# Substitutions in a minibinder against HyCI

The target is the hydrogenase 3 maturation endopeptidase HyCI from Planctomycetota, possibly a single domain of it.

Target sequence: MGADLQLLESLARWRGSNAVILGIGSTLKGDDAAGLLVCEYLSGKVPARVIDAGTVPENYIGPIRDASPEVLFIVDAVDFGGYPGQIRVFAPEQIHRLAFSTHALSLHLSLDLIRRERKLEAYVIGIQAARTKLGDGVSSPVRKAVETLVDTLTGLLQPNQRQ

The site is mostly helical, spanning target residues E58 to R65 and H96 to E117. It mixes hydrophobic side chains, such as F100, L109 and L113, with charged ones, such as E58, D112 and R116. The binder has 70 residues and three helices.

Starting binder: DELSEEEEEAKVQEIVRVVQKTLSSFPKITDKDVDEAFEPLMEYFPSRQSRRLLRRAQRRIRRWLRRRQR

Computed backbone of the complex, before any changes:
Amino acid sequence: MGADLQLLESLARWRGSNAVILGIGSTLKGDDAAGLLVCEYLSGKVPARVIDAGTVPENYIGPIRDASPEVLFIVDAVDFGGYPGQIRVFAPEQIHRLAFSTHALSLHLSLDLIRRERKLEAYVIGIQAARTKLGDGVSSPVRKAVETLVDTLTGLLQPNQRQ
Amino acid sequence: DELSEEEEEAKVQEIVRVVQKTLSSFPKITDKDVDEAFEPLMEYFPSRQSRRLLRRAQRRIRRWLRRRQR
């Protein structure tokens, strides 16, 4: 089973779209840095707007709206019961499964409210965290997941890769 | 219980603060819209603690919206 191929397949309809990438997390708490690392490594490699929101994604709701994206990809370290470093995409109808994540719930609820007035597709790309204690480094499985996701998004958002 | 009362209150305050900030930019969103956004969450996370947290946040947001609409 090709997990990278399935990830790319699940996102393929957004190839070359006007996208915003929003990273959430904290560099101080181990794997909680995953979304921010994805933003760091994507910056300058894709035409999409890449926003490192840290722990205050609410500050970027205005800028996200003003960029008028077709799709918003929210990258976040989450606990969905997967194996460490497992990547899972939560479609708009599945976003509510993340309600137990405190730094994501308020953002997702806000985005759902906005979508009632505006066209905006929003997906969460969750990376299963293994360790998040203060002072922890990023675990090896999560670091590998970050690299895989960066490669996938770089390919997805480079629409002139025809052969 | 996984959350203390202090932890639950902190989660409620975070939700309320962020949603209020969002709604400040969207003055036409009504308390009906808020109720409809919260309803799937109540079904998806049916534990007593999750529902209580969500109801507390919802009530504060609704109260704030009613005051804004006057």
């Amino acid at each position: 089973m090709g997990a990278d191929l399935q990830l790319l397949e699940s996102l393929a309809r957004w190839r070359g779209s006007n996208a915003v990438i929003l990273g959430i997390g904290s560099t101080l708490k181990g794997d909680d840095a995953a979304g921010l690392l994805v933003c760091e490594y994507l910056s300058g490699k894709v035409p999409a707007r890449v926003i490192d929101a840290g722990t205050v994604p609410e500050n970027y709701i205005g800028p996200i709206r003003d960029a008028s994206p077709e799709v918003l990809f929210i990258v976040d370290a989450v606990d969905f019961g997967g194996y460490p470093g497992q990547i899972r995409v939560f479609a708009p109808e599945q976003i509510h499964r993340l309600a137990f994540s405190t730094h994501a719930l308020s953002l997702h609820l806000s985005l759902d409210l906005i979508r009632r007035e505006r066209k905006l597709e929003a997906y969460v790309i969750g990376i299963q965290a293994a360790r998040t204690k203060l002072g922890d480094g990023v675990s090896s499985p999560v670091r590998k997941a970050v690299e895989t996701l960066v490669d996938t998004l770089t390919g997805l958002l480079q629409p002139n890769q025809r052969q | 219980d996984e959350l203390s009362e202090e932890e639950e209150e902190a989660k409620v305050q975070e939700i309320v603060r962020v949603v209020q900030k969002t709604l400040s930019s969207f003055p036409k969103i009504t308390d009906k819209d808020v109720d409809e956004a919260f309803e799937p969450l109540m079904e998806y996370f049916p534990s007593r603690q999750s529902r209580r947290l969500l109801r507390r946040a919802q009530r504060r947001i609704r109260r704030w919206l009613r005051r804004r609409q006057r």

All structures and binding effects described here are computed, not measured. Each candidate is built from the baseline, the best design so far, and compared with it.

## L54K

Binder L54, in helix 3, only grazes target L105. With lysine in its place, predicted affinity is essentially unchanged, and the baseline stands. K54 makes no lasting contact. The binder shifts: its K21 trades a hydrogen bond to target N59 for packing against E58 and N59, and its S25 meets target I61. The leucine's light contact appears dispensable.

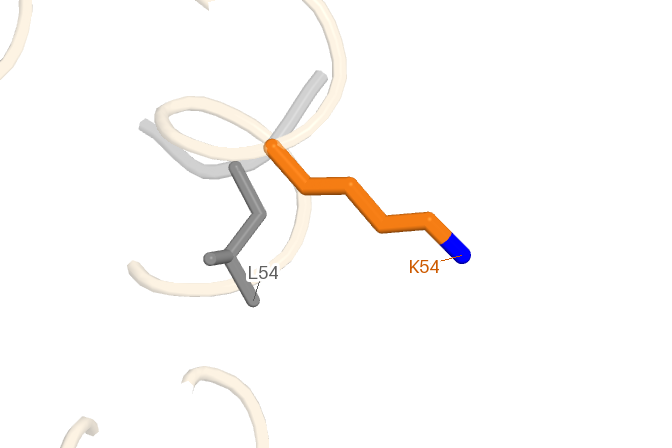
L54K, with the old binder laid onto the new pose, the old side chain gray and the new orange; target residues, blue in these close-ups, are too distant to appear. Throughout, dashed lines are the polar contacts of just the one model drawn; only those that persist from model to model count as bonds in the text.

## T22H and F26D

Binder T22, in helix 1, hydrogen-bonds to target S110 and lies against S110 and I114. F26, in the following loop, rests on target R65 and I114. Replacing them with histidine and aspartate lowers predicted affinity, and the pair is dropped. No reliable binding arrangement emerges. Histidine may crowd the site, or aspartate may suit the hydrophobic surface poorly, but their effects cannot be separated.

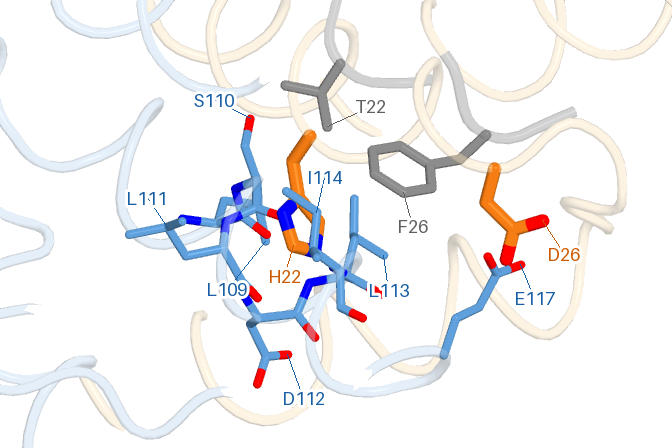
T22H and F26D laid onto the earlier design's pose, near target L109, S110, L113, I114 and E117.

## E36D

In helix 2, binder E36 forms a salt bridge with target R116. Shortening it to aspartate leaves predicted affinity level, so glutamate stays. D36 keeps the charge but scarcely reaches R116, suggesting that this particular bridge contributes little.

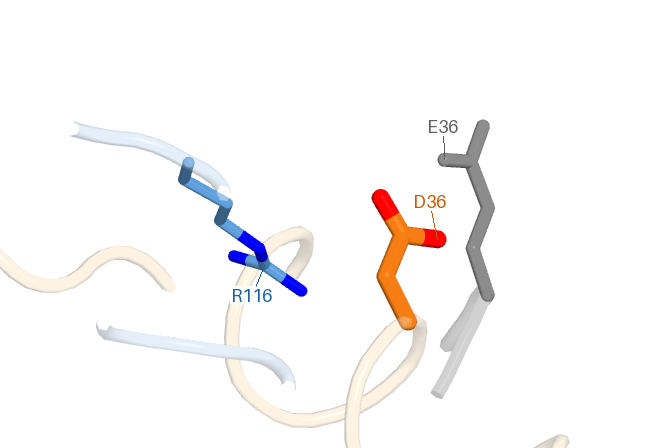
E36D beside target R116.

## V19S

Binder V19, in helix 1, sits against target L109. Serine here makes no appreciable difference to predicted affinity and is not retained. S19 only brushes L109, so the position seems to tolerate a small, neutral polar group with less packing.

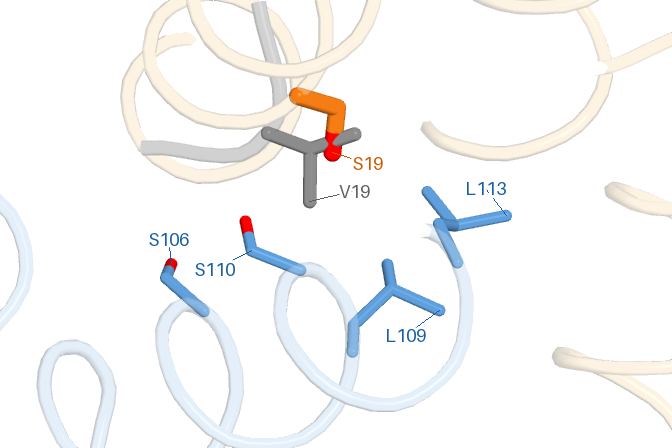
V19S with target S106, L109, S110 and L113.

## V18I and F45Y

Binder V18, in helix 1, contacts target E58 and S106, while F45, in the loop after helix 2, contacts target H96 and F100. When both are slightly enlarged, predicted affinity holds steady, as does the baseline. I18 and Y45 keep these partners, and Y45 adds target L105. There appears to be room for the extra atoms, but no net reward.

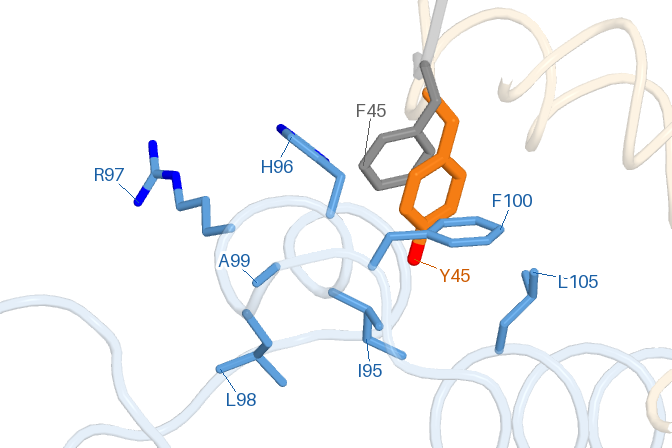
F45Y with target H96, F100, L105 and neighboring residues.

## L54R

Arginine now replaces binder L54, the leucine at the edge of target L105. Predicted affinity stays about the same, and leucine remains. R54 finds no stable partner, and binder K21 again exchanges its hydrogen bond to target N59 for packing against E58 and N59. Both basic replacements suggest that position 54 matters little to the interface.

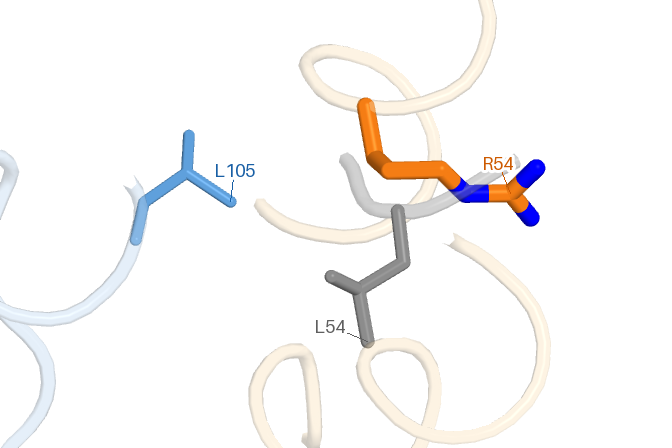
L54R near target L105.

## V19D

This candidate puts aspartate in place of binder V19, which leans on target L109. Predicted affinity falls, and the substitution is discarded. The binder cannot be placed with confidence. Since serine is tolerated, lost packing is an unlikely explanation by itself. More probably, a carboxylate pays too much for shedding water beside a leucine.

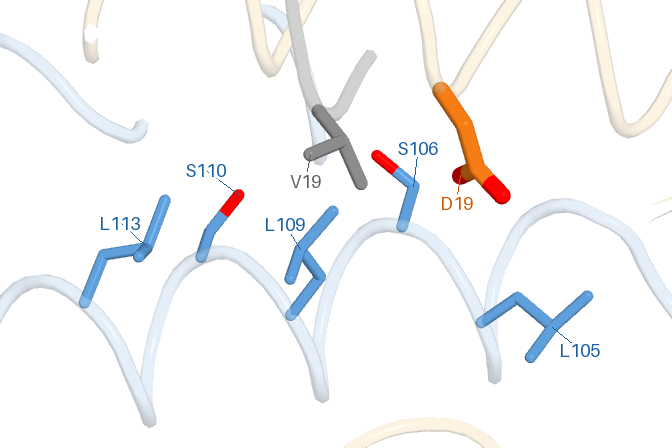
V19D with target L105, S106, L109, S110 and L113.

## R17M and F26D

Binder R17, in helix 1, makes a salt bridge with target E58, and binder F26 contacts target R65 and I114. With methionine and aspartate at these positions, predicted affinity falls, so neither is kept. The docking is again uncertain. F26D, shared with the earlier pair, is a plausible cause, but removing the arginine's charge could also contribute.

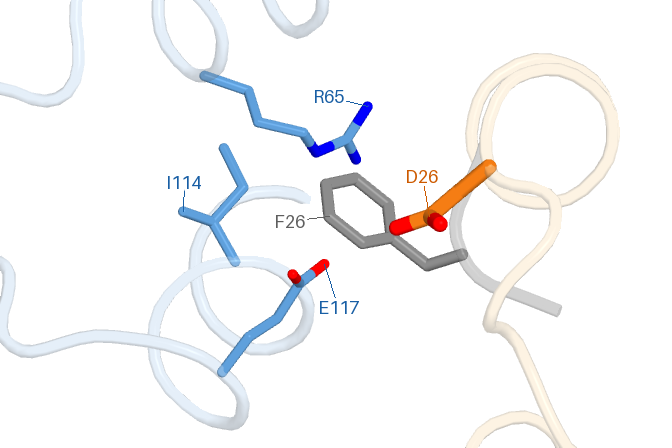
F26D with target R65, I114 and E117.

## K21A

Binder K21, in helix 1, donates a hydrogen bond to target N59. On trimming it to alanine, predicted affinity rises, and this candidate becomes the baseline. A21 gives up the bond and nestles against target E58. An exposed hydrogen bond from a flexible lysine is often worth little, whereas alanine favors a helix and may allow a closer fit.

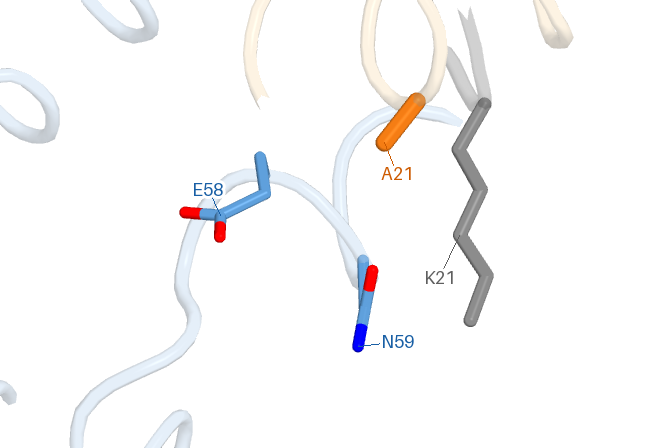
K21A near target E58 and N59, with the old binder laid onto the new pose.

## F26Y

In the new baseline, binder F26 lies among target I61, R65, L113 and I114. Tyrosine adds a hydroxyl to its ring. Predicted affinity falls sharply, and phenylalanine is retained. The variant has no dependable pose, so the cause must be inferred: this largely hydrophobic pocket may offer the hydroxyl neither room nor a bonding partner.

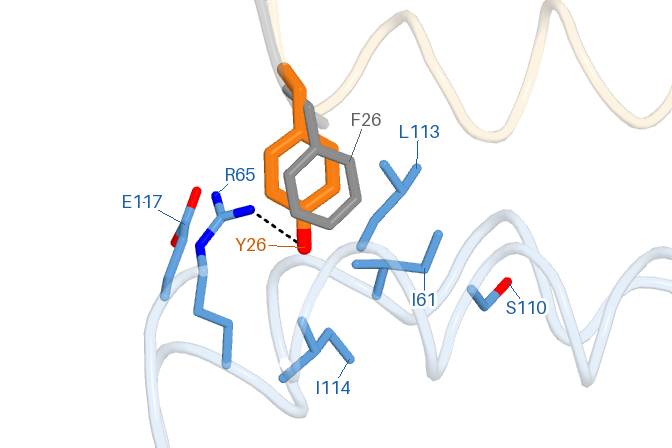
F26Y among target I61, R65, S110, L113, I114 and E117.

## S25A

Binder S25, late in helix 1, hydrogen-bonds to the backbone of target G62, while its own backbone bonds to target R65. Alanine raises predicted affinity and joins K21A in the baseline. A25 preserves the backbone bond to R65 and presses against target I61. Nonpolar contact and a stronger helical preference probably outweigh the lost hydroxyl bond.

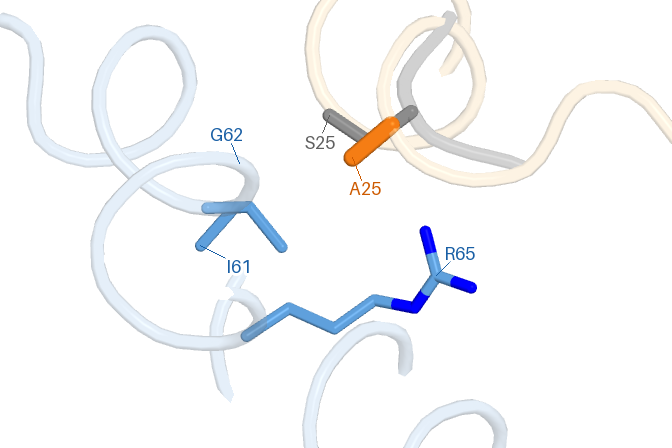
S25A with target I61, G62 and R65.

## S50T

Binder S50, in helix 3, has no persistent contact with the target. With threonine there, predicted affinity rises, and the substitution is carried forward. T50 reaches target F100. Its additional methyl group likely supplies contact with the aromatic ring while the hydroxyl is preserved.

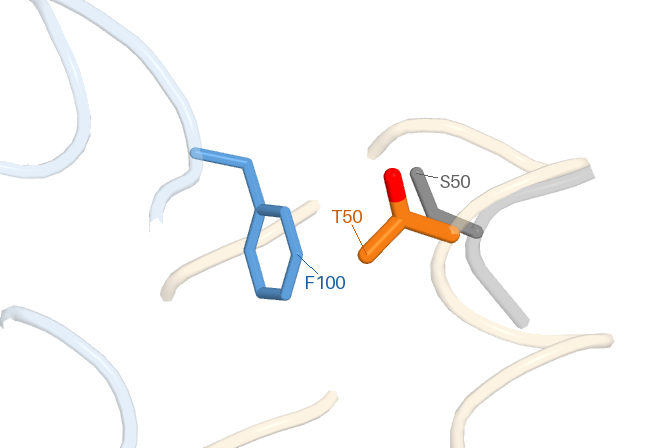
S50T beside target F100.

## E14A

Binder E14, in helix 1, makes only glancing contact with target T102. Changing it to alanine brings a large fall in predicted affinity, so glutamate stays. A14 still skims T102, but the salt bridge between binder R17 and target E58 disappears. E14 may help position R17, about one helical turn away. Its direct contact does not explain so large an effect.

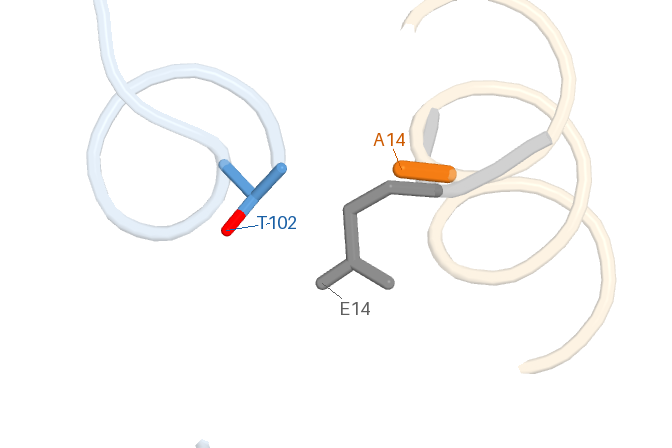
E14A beside target T102.

## T22I and P40K

Binder T22 now hydrogen-bonds to target S106 and contacts L109 and S110. Binder P40, in helix 2, has no regular partner on the target. With isoleucine and lysine introduced together, predicted affinity rises, and both enter the baseline.

I22 fits against target E58, S106 and L109. K40 forms a salt bridge with target D112, although it also approaches the like charge of R116. Binder F26 gains contact with target E117, while binder V18, L41 and F45 lose contact with target T102, H108 and H96, respectively. Better nonpolar packing, the new charge pair or removal of a proline from the helix could each help; neither substitution can be credited alone.

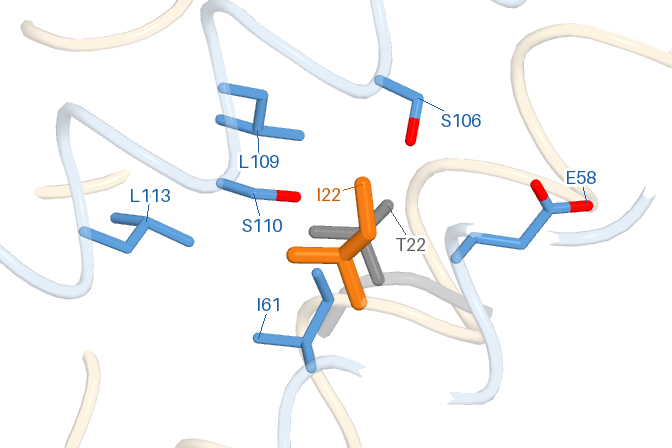
T22I with target E58, I61, S106, L109, S110 and L113.

## A37S

Binder A37, in helix 2, lightly touches target L109, D112 and R116. Serine leaves predicted affinity where it was and is not adopted. S37 hydrogen-bonds to D112 and R116, and binder D33 gains a backbone hydrogen bond with R116. These bonds may merely replace ones that the same groups would make with water.

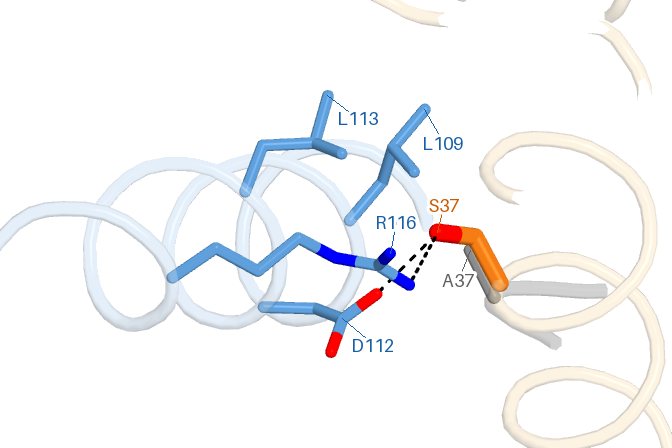
A37S with target L109, D112, L113 and R116.

## R63P

Binder R63, late in helix 3, does not consistently touch the target. With proline, predicted affinity hardly moves, and the baseline is kept. P63 has no partner either, although binder L41 loses contact with target L105. Proline usually disrupts helices, but this one may be far enough from the interface to matter little.

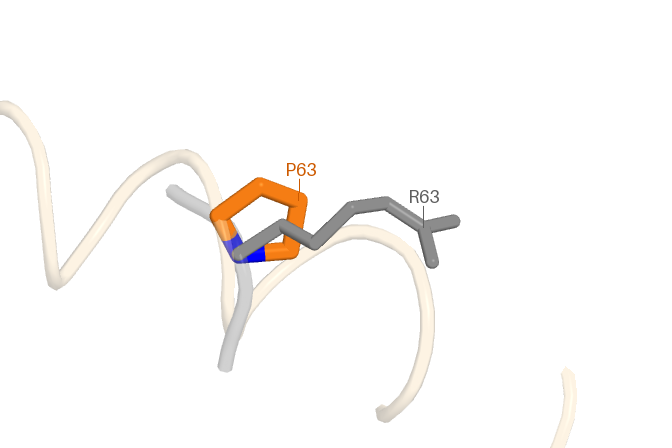
R63P, with no target residue close enough to draw.

## R59A

Binder R59, also in helix 3, lacks a sustained target contact. Predicted affinity is similar with alanine, and arginine stays. A59 is equally unengaged, consistent with a position outside the binding surface.

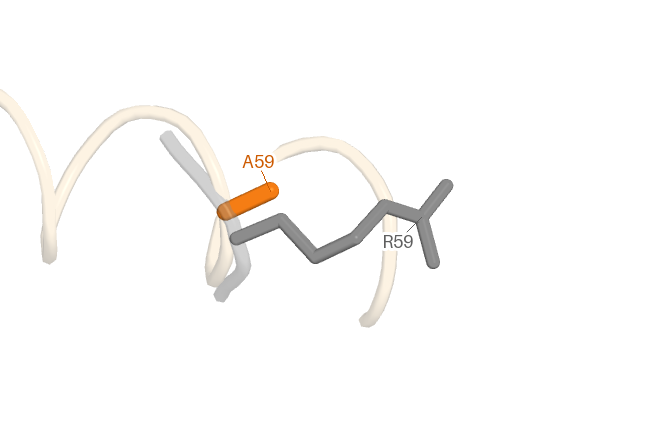
R59A, with no target residue within drawing range.

## A37S and R56K

Here serine replaces binder A37, which grazes target L109, D112 and R116, and lysine replaces binder R56, a helix 3 residue with no settled target partner. Predicted affinity shows no clear change, so the pair is set aside. S37 again bonds to D112 and R116, while K56 stays unengaged. Binder D33 gains the backbone bond with R116, and binder V18 meets target L105. Once more, added contacts bring no evident benefit.

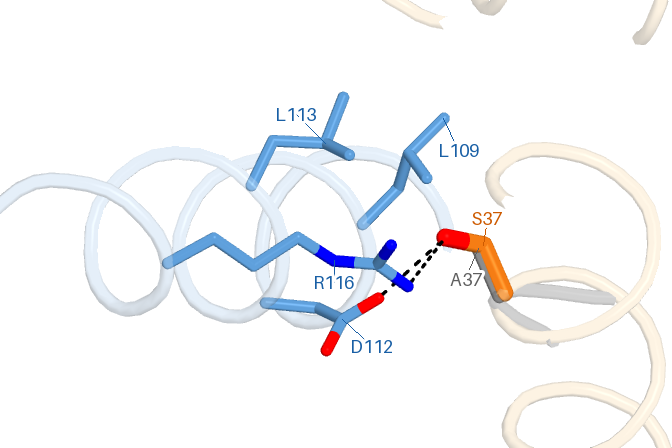
A37S, from the paired substitution, with target L109, D112, L113 and R116.

## R56K

This candidate changes only binder R56, which makes no lasting target contact. Predicted affinity remains about equal to that of the baseline, which stands. K56 keeps the charge and also lacks a partner, so this position probably has little bearing on recognition.

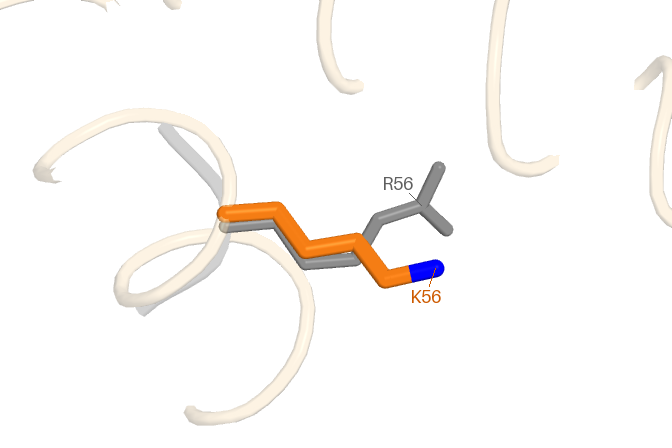
R56K, with no target residue near enough to show.

## The resulting design

The best design carries K21A, T22I, S25A, P40K and S50T. Its predicted affinity is far above that of the starting binder, and its interface is modelled with confidence.

Final binder: DELSEEEEEAKVQEIVRVVQAILSAFPKITDKDVDEAFEKLMEYFPSRQTRRLLRRAQRRIRRWLRRRQR

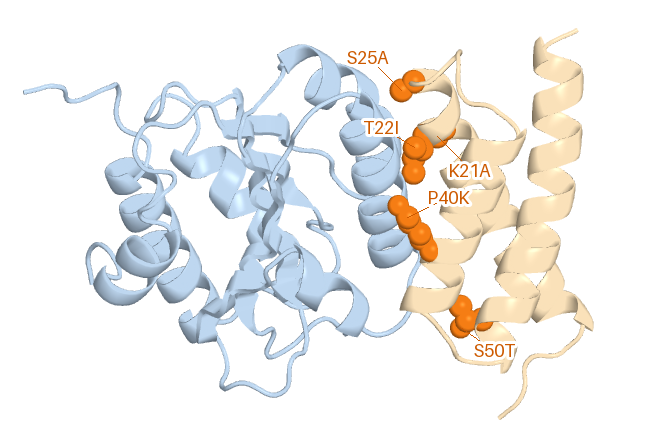
The final complex, with the target pale blue, the binder pale orange and side chains that differ from the start as orange spheres.

## What the target favors

The predictions favor a close, largely nonpolar face on helix 1 and the following loop. Binder V18, V19, I22, F26 and I29 cover the target surface around S106, L109, L113 and I114, with phenylalanine preferred at 26. Alanine at binder positions 21 and 25, against target E58 and I61, outperforms the original hydrogen-bonding residues. A second patch, around target F100, L105 and H108, receives binder I15, L41, Y44 and F45, and rewards threonine over serine at binder position 50.

Charged residues border these patches. The predictions support keeping binder E14, along with R17 opposite target E58. Binder D33 and E36 pair with target R116, though aspartate also serves at 36. Binder K40 pairs with target D112, but its predicted benefit is seen only together with I22.

The substitutions to avoid are aspartate at binder position 19, tyrosine at 26, alanine at 14 and both combinations containing F26D. Extra hydrogen bonds from position 37 offer no predicted gain, nor do the changes tried at 54, 56, 59 and 63, on the periphery or away from the target.